# Substitutions in a minibinder against a DUF1905 protein

The target was a DUF1905 domain-containing protein: MRTAAIRFTAFLLQPATPADASWVFIVLPAAASNTLPTRSMVTVTGTVAGYPLQATLEPDGQGGHWLKVDHALQQAAGVAAGDRVAVEMTPVDVEPEPVVPDDLHAALAAQPAARATWDDITAVARRDWIFWIVSGKKADTRVKRIATACDMLASGKRRACCFDRSGMYSKSLAAPTPKAS

The starting design was a 93-residue helical minibinder: NGEEEELIEDVNLDYVMFLGAFDEYVAEAKTALQVEDLLAYIEKQMQKIEDLKARNPEKARTFDSQLAYLAEKKALVEAKLEEVREEEARAAQ

Predicted structure:
């Protein structure tokens, strides 16, 4: 028995910022959002206005989720901000490989130990690293997050979460360094 | 009030990232010390959200939702802590 598809209608909303955004978005109704396996990011397949998509839902800050609808889907489906559309979606069984931003790709290429861990972790973990890096609003925050990610990956850390960054787990797991001689 | 908004965004991001990795953290915690570290982290994040709620009452609904969900996760970790402590006590006999 497959998990039932989530079905609802929603308005396509235009983001206030940036004013010239080419994308629109949908806020999931609470009833739909509550059926998802987590209040964190969830990758789904389904349709918007009958047009197929695969996308990652993001938390909306209110315990629910929202969906970004890019320009290409709007054009293909013939929809625009203000339209009310039918939405169907189901969480994926297998997480798709995320597109790695050019700056992160270059940083990983420059640091072989980080790249080795990156290649060994899951698609979900790679998605989460990318999400954390790109969520920084300031340019220098993104640069710092890439450097931090590469340092953590090079040390064998596998996840982007701040619990890993806190150092609490690593203190518990590290063996003492023996004295030389 | 840019510092407060930045802090709220950081806490929200930490909340999301932690929830996404929660099942893995629970599965990886093999010792009582490791489970206690996870529990302490959850309690620390809940306290940060409580402090933000006190300073930002207009956002109380959002913070209360986050606190309720973290409380559910805390209860799961507490149950695991009891289980692991019993296993360690048996192994020490």
């Amino acid at each position: 028995m497959r998990t039932a598809a989530i079905r609802f209608t929603a308005f396509l909303l235009q983001p206030a910022t940036p004013a010239d955004a080419s994308w629109v978005f949908i806020v999931l109704p609470a009833a739909a959002s509550n059926t998802l396996p987590t209040r964190s990011m969830v990758t789904v397949t389904g349709t918007v206005a009958g047009y197929p998509l695969q996308a990652t839902l993001e938390p909306d800050g209110q315990g629910g989720h929202w969906l970004k609808v890019d320009h290409a889907l709007q054009q293909a489906a013939g929809v625009a901000a203000g339209d009310r559309v039918a939405v169907e979606m189901t969480p994926v069984d297998v997480e798709p490989e995320p597109v790695v931003p050019d700056d992160l790709h270059a940083a990983l290429a420059a640091q072989p130990a980080a790249r080795a861990t990156w290649d060994d972790i899951t698609a979900v973990a790679r998605r989460d690293w990318i999400f954390w890096i790109v969520s920084g609003k300031k340019a220098d925050t993104r640069v710092k997050r890439i450097a931090t990610a590469c340092d953590m990956l090079a040390s064998g850390k596998r996840r982007a979460c701040c619990f890993d960054r806190s150092g609490m787990y690593s203190k518990s797991l590290a063996a003492p360094t023996p004295k030389a001689s | 009030n840019g510092e407060e908004e930045e802090l709220i965004e950081d806490v929200n991001l930490d909340y999301v990232m932690f929830l996404g990795a929660f099942d893995e953290y629970v599965a990886e915690a093999k010792t009582a010390l490791q489970v206690e570290d996870l529990l302490a982290y959850i309690e620390k994040q809940m306290q940060k959200i409580e402090d933000l709620k006190a300073r930002n009452p207009e956002k109380a609904r959002t913070f209360d939702s986050q606190l309720a969900y973290l409380a559910e996760k805390k209860a799961l970790v507490e149950a695991k802590l009891e289980e692991v402590r019993e296993e360690e006590a048996r192994a020490a006999q």

Its first helix made most of the interface. Binder L13 and M17 lay against a hydrophobic patch around target F131, while E24, Y25 and E28 gathered around target R159. The second helix reached target F163, and the third reached target R39, G61 and Q62.

All structures and changes in binding described here were computed, not measured.

## 1. L13F and L19E

Binder L13 rested against target F131, W132 and S135, while L19 grazed target T38, R39 and S40. Predicted affinity decreased relative to the starting design, which was kept. The variant could not be placed reliably. Extra bulk or the new charge may have been responsible.

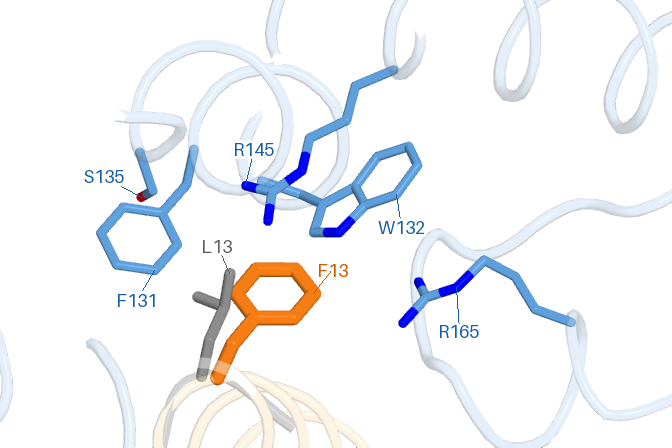
L13F overlaid on the earlier pose, with the old side chain gray, the new one orange, and target residues including F131, W132 and S135 blue. These views use one predicted model apiece and draw its polar contacts as dashes; the description keeps to bonds found in a majority of the models.

## 2. L33N and Y69W

Binder L33 brushed target S172, and Y69 leaned on target R39. Together, the substitutions had little effect on predicted binding and were not kept. N33 remained marginal, and W69 only skimmed target R39 and G63, suggesting that both positions were peripheral.

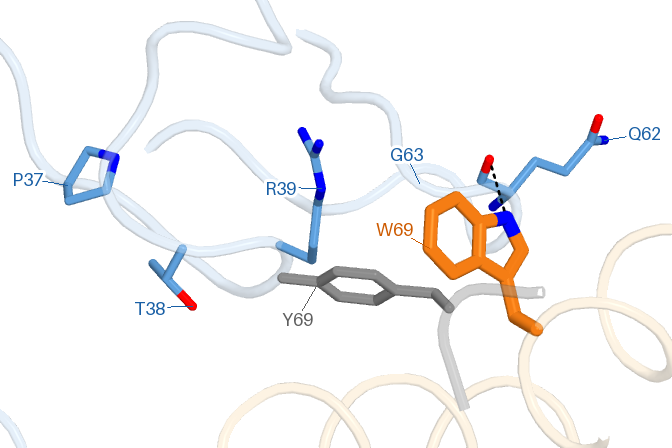
Y69W with target R39, Q62 and G63.

## 3. N12F, M17I and K73Q

Binder M17 touched target D128, F131 and C161; N12 and K73 had no steady partners. Predicted affinity stood above that of the starting design, and all three substitutions were carried forward.

F12 now covered target P59 and G61, while I17 exchanged target D128 for W132 and A160. Q73 stayed unengaged. Burying more nonpolar surface plausibly helped, although no single substitution could be credited.

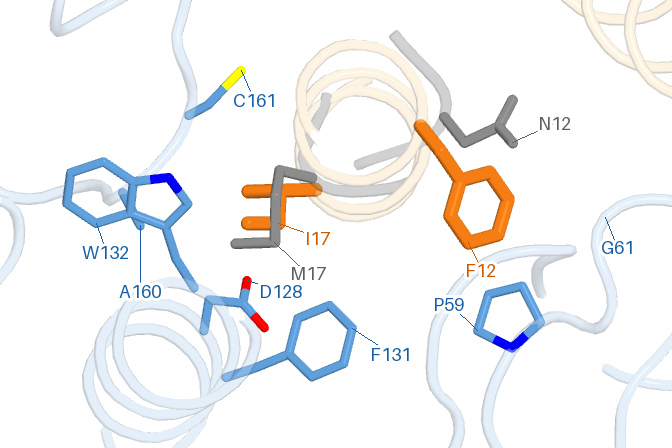
M17I and N12F with target P59, G61, F131, W132 and C161.

## 4. E9K and Y25E

Binder E9 formed a salt bridge with target K137. Y25 lay against target R159, C161, F163 and Y169 and hydrogen-bonded to D164. Carrying both substitutions, the binder was predicted to bind better than the best design so far, and replaced it.

K9 had no steady partner, but E25 formed a salt bridge with target R159 and touched C162. The binder shifted, bringing its L7, D10 and D14 onto target Y169. The new charge pair, the shift or both may explain the gain.

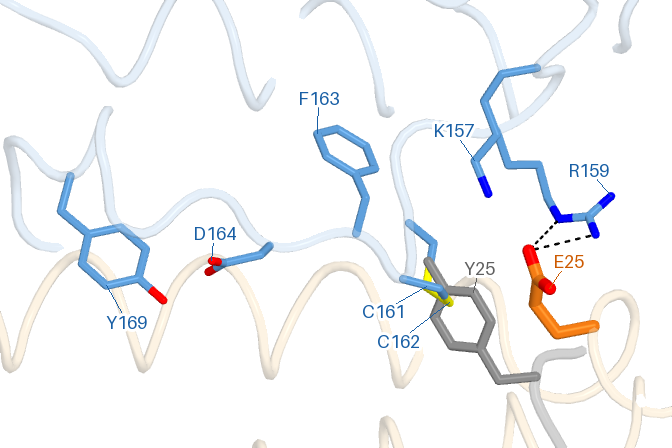
Y25E with target R159, C162, D164 and Y169.

## 5. E6S

Binder E6 made only glancing contact with target S170. The variant showed a large loss in predicted affinity and was dropped. No dependable pose emerged, and so faint an original contact did not explain the loss.

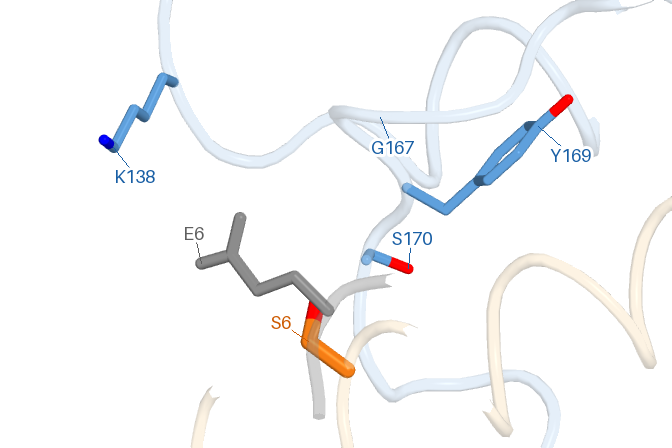
E6S with target K138, Y169 and S170.

## 6. A68E

Binder A68, in the third helix, had no steady target contact. Predicted affinity decreased sharply relative to the best design so far, so alanine stayed. E68 also found no partner, leaving the result unexplained by contacts.

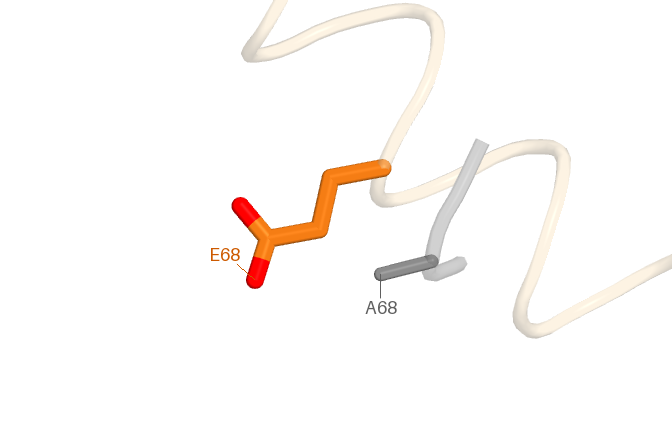
A68E, with no target residue close enough to draw.

## 7. D14P and E25R

Binder D14 paired with target R165 and hydrogen-bonded to Y169, while E25 paired with target R159. The substitutions severely impaired predicted binding and were discarded. The pose became uncertain. Proline may have disrupted the first helix, and arginine may have repelled target R159.

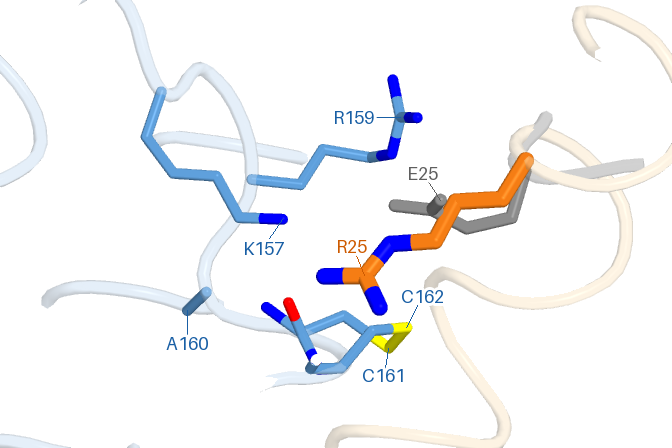
E25R overlaid on the earlier pose, with target K157, R159 and C162.

## 8. V11Y

Binder V11 sat against target Y169. Modelled affinity after V11Y stood far below that of the best design so far, and valine was retained. The variant had no convincing placement; perhaps the aromatic ring needed more room than this site offered.

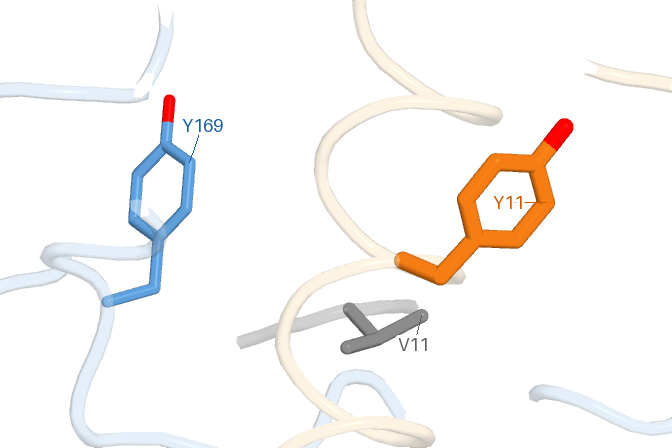
V11Y with target Y169.

## 9. E25A and T62D

Binder E25 engaged target R159 and C162, and T62 hydrogen-bonded to target Q62. Carrying both substitutions, the binder was expected to bind far worse than the best design so far, and was set aside. Its contacts were unresolved. Alanine could not preserve the salt bridge, a plausible cost, though T62D may also have contributed.

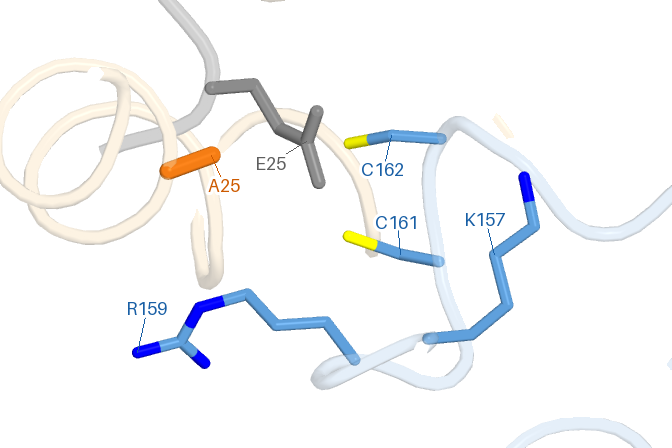
E25A with target K157, R159 and C162.

## 10. Y41F

Binder Y41, in the second helix, rested on target C162 and F163. The computed result was a large loss in affinity, so tyrosine stayed. No reliable pose was found. Removing only the hydroxyl suggested that this group mattered, although the contacts showed no target hydrogen bond to explain why.

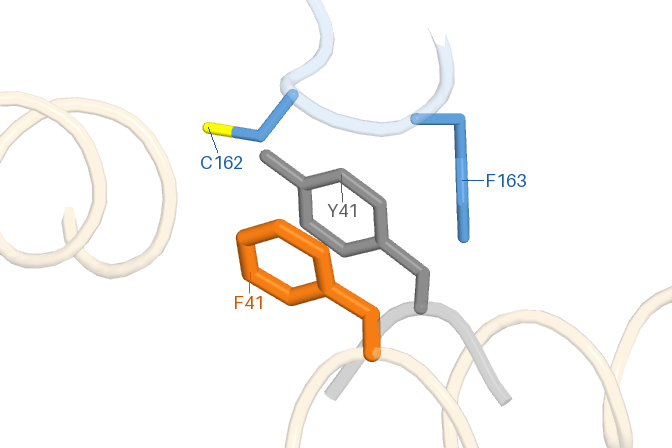
Y41F with target C162 and F163.

## 11. I17M, E25Y and S65A

Binder I17 touched target W132, A160 and C161, E25 paired with target R159, and S65 had no steady partner. Predicted affinity decreased steeply relative to the best design so far, which was kept.

The restored M17 reached target D128 again, and Y25 lay on target R159, C161 and F163 without a salt bridge. The binder shifted, and its L7, D10 and D14 lost their contacts with target Y169. This mirrored step 4, suggesting that position 25 helped set the pose.

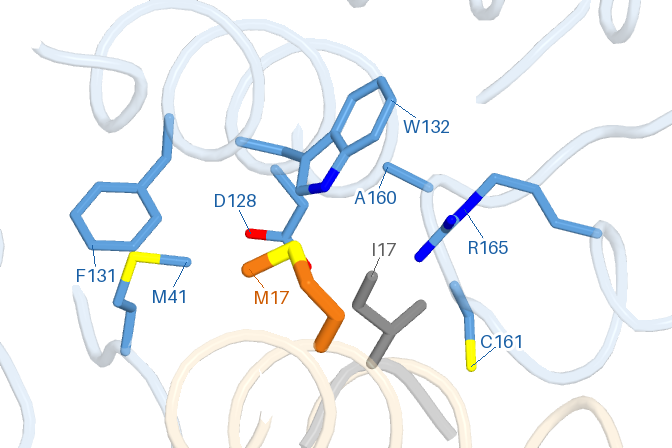
I17M with target D128, F131, W132 and C161.

## 12. L7Q, L13M and D14L

Binder L7 and D14 both touched target Y169, D14 also paired with target R165, and L13 occupied the target's F131 patch. The combination greatly impaired modelled binding and was dropped. Its placement was unclear. Losing the aspartate's polar bonds or the nonpolar contact at position 7 could have hurt; the effect of L13M could not be separated.

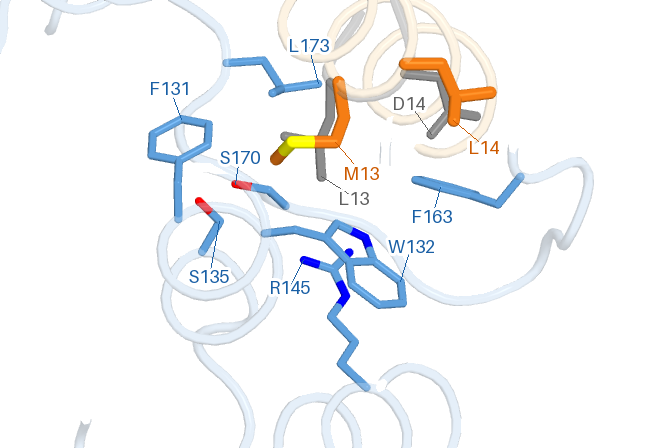
L13M and D14L with target F131, W132, S135 and R145.

## 13. L13R and G20E

Binder L13 nestled against target F131, W132 and S135, while G20 just reached target S40. Predicted affinity stood far below that of the best design so far, and neither substitution was kept. No trustworthy pose emerged. Arginine may have put charge into a largely nonpolar patch, or glutamate may have crowded the target loop.

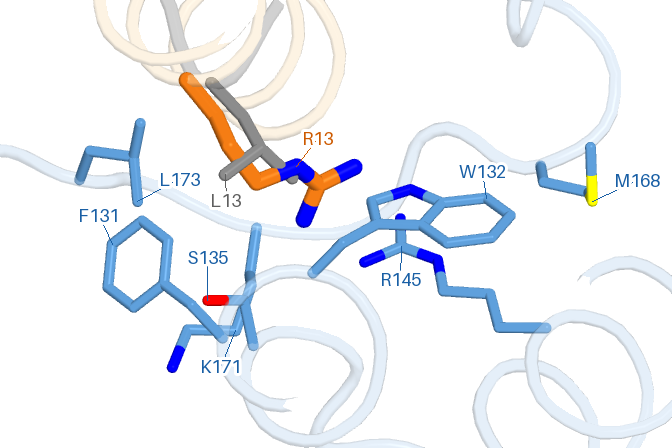
L13R overlaid on the earlier pose, with target F131, W132 and R145.

## 14. F12Y

Binder F12 covered target P59 and G61. Carrying F12Y, the binder was predicted to bind far worse than the best design so far, so phenylalanine stayed. The new contacts were uncertain, but the added hydroxyl may have lacked room or a hydrogen-bond partner.

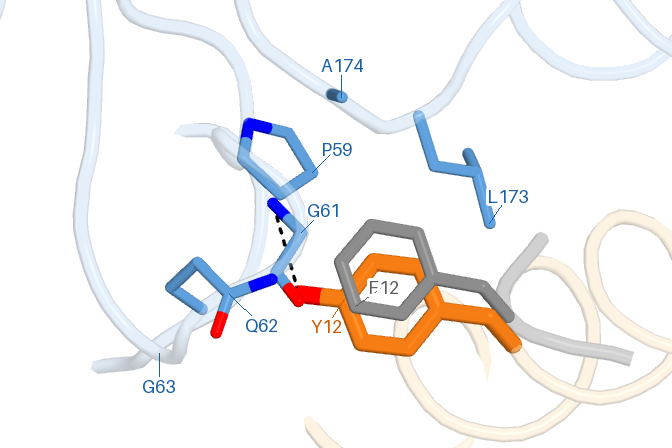
F12Y with target P59, G61 and Q62.

## 15. F12L, E25H and E28P

Binder F12 lay on target P59 and G61, while E25 and E28 both formed salt bridges with target R159. The variant showed a large predicted loss in affinity and was discarded. It could not be positioned with confidence. Reduced nonpolar coverage, two missing negative charges and a helix-disturbing proline were all possible causes.

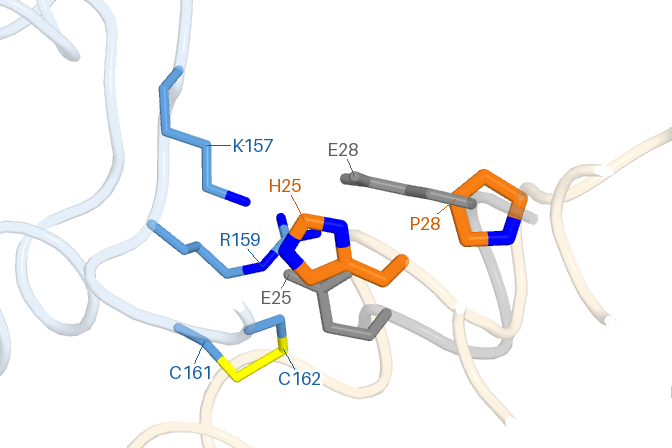
E25H and E28P overlaid on the earlier pose, with target K157, R159 and C162.

## 16. L13I

Binder L13 contacted target F131, W132 and S135. Predicted affinity increased greatly relative to the best design so far, and L13I was kept. I13 touched the same residues, while binder K44 lost a salt bridge with target D164, so the contacts alone did not explain the gain. Isoleucine, equal in size but branched nearer the backbone, may have fitted the patch more closely.

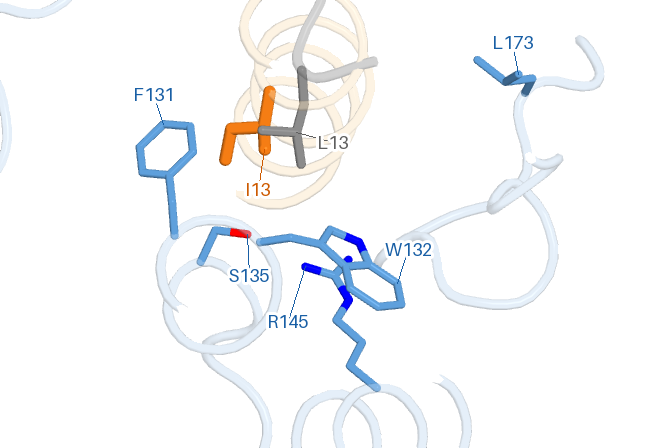
L13I with target F131, W132 and S135.

## What this target wants from a binder

The best design overall carried E9K, N12F, L13I, M17I, Y25E and K73Q, and was predicted to bind far better than the starting design: NGEEEELIKDVFIDYVIFLGAFDEEVAEAKTALQVEDLLAYIEKQMQKIEDLKARNPEKARTFDSQLAYLAEQKALVEAKLEEVREEEARAAQ

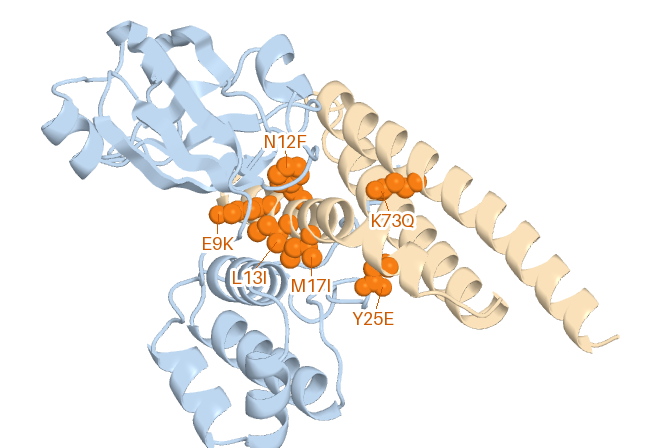
The final complex, with the target pale blue, the binder pale orange, and side chains that differ from the start as orange spheres.

The predictions favored a closely fitted nonpolar face on the binder's first helix: phenylalanine at 12 against target P59 and G61, and isoleucines at 13 and 17 against target F131 and W132. Of the retained substitutions, only L13I was tested alone.

Around that face they favored acidic side chains opposite arginines, with binder D10 meeting target R145, D14 meeting target R165, and E25 and E28 meeting target R159. Binder L7, D10, V11 and D14 surrounded target Y169, while binder Y41 supported the interface at target C162 and F163.

The predictions disfavored tyrosine at binder positions 11 and 12, phenylalanine at 41, and combinations that removed the paired acids, put proline in the first helix, or brought bulk or charge to position 13. They also disfavored E6S and A68E, so a position with little target contact was not necessarily free to change.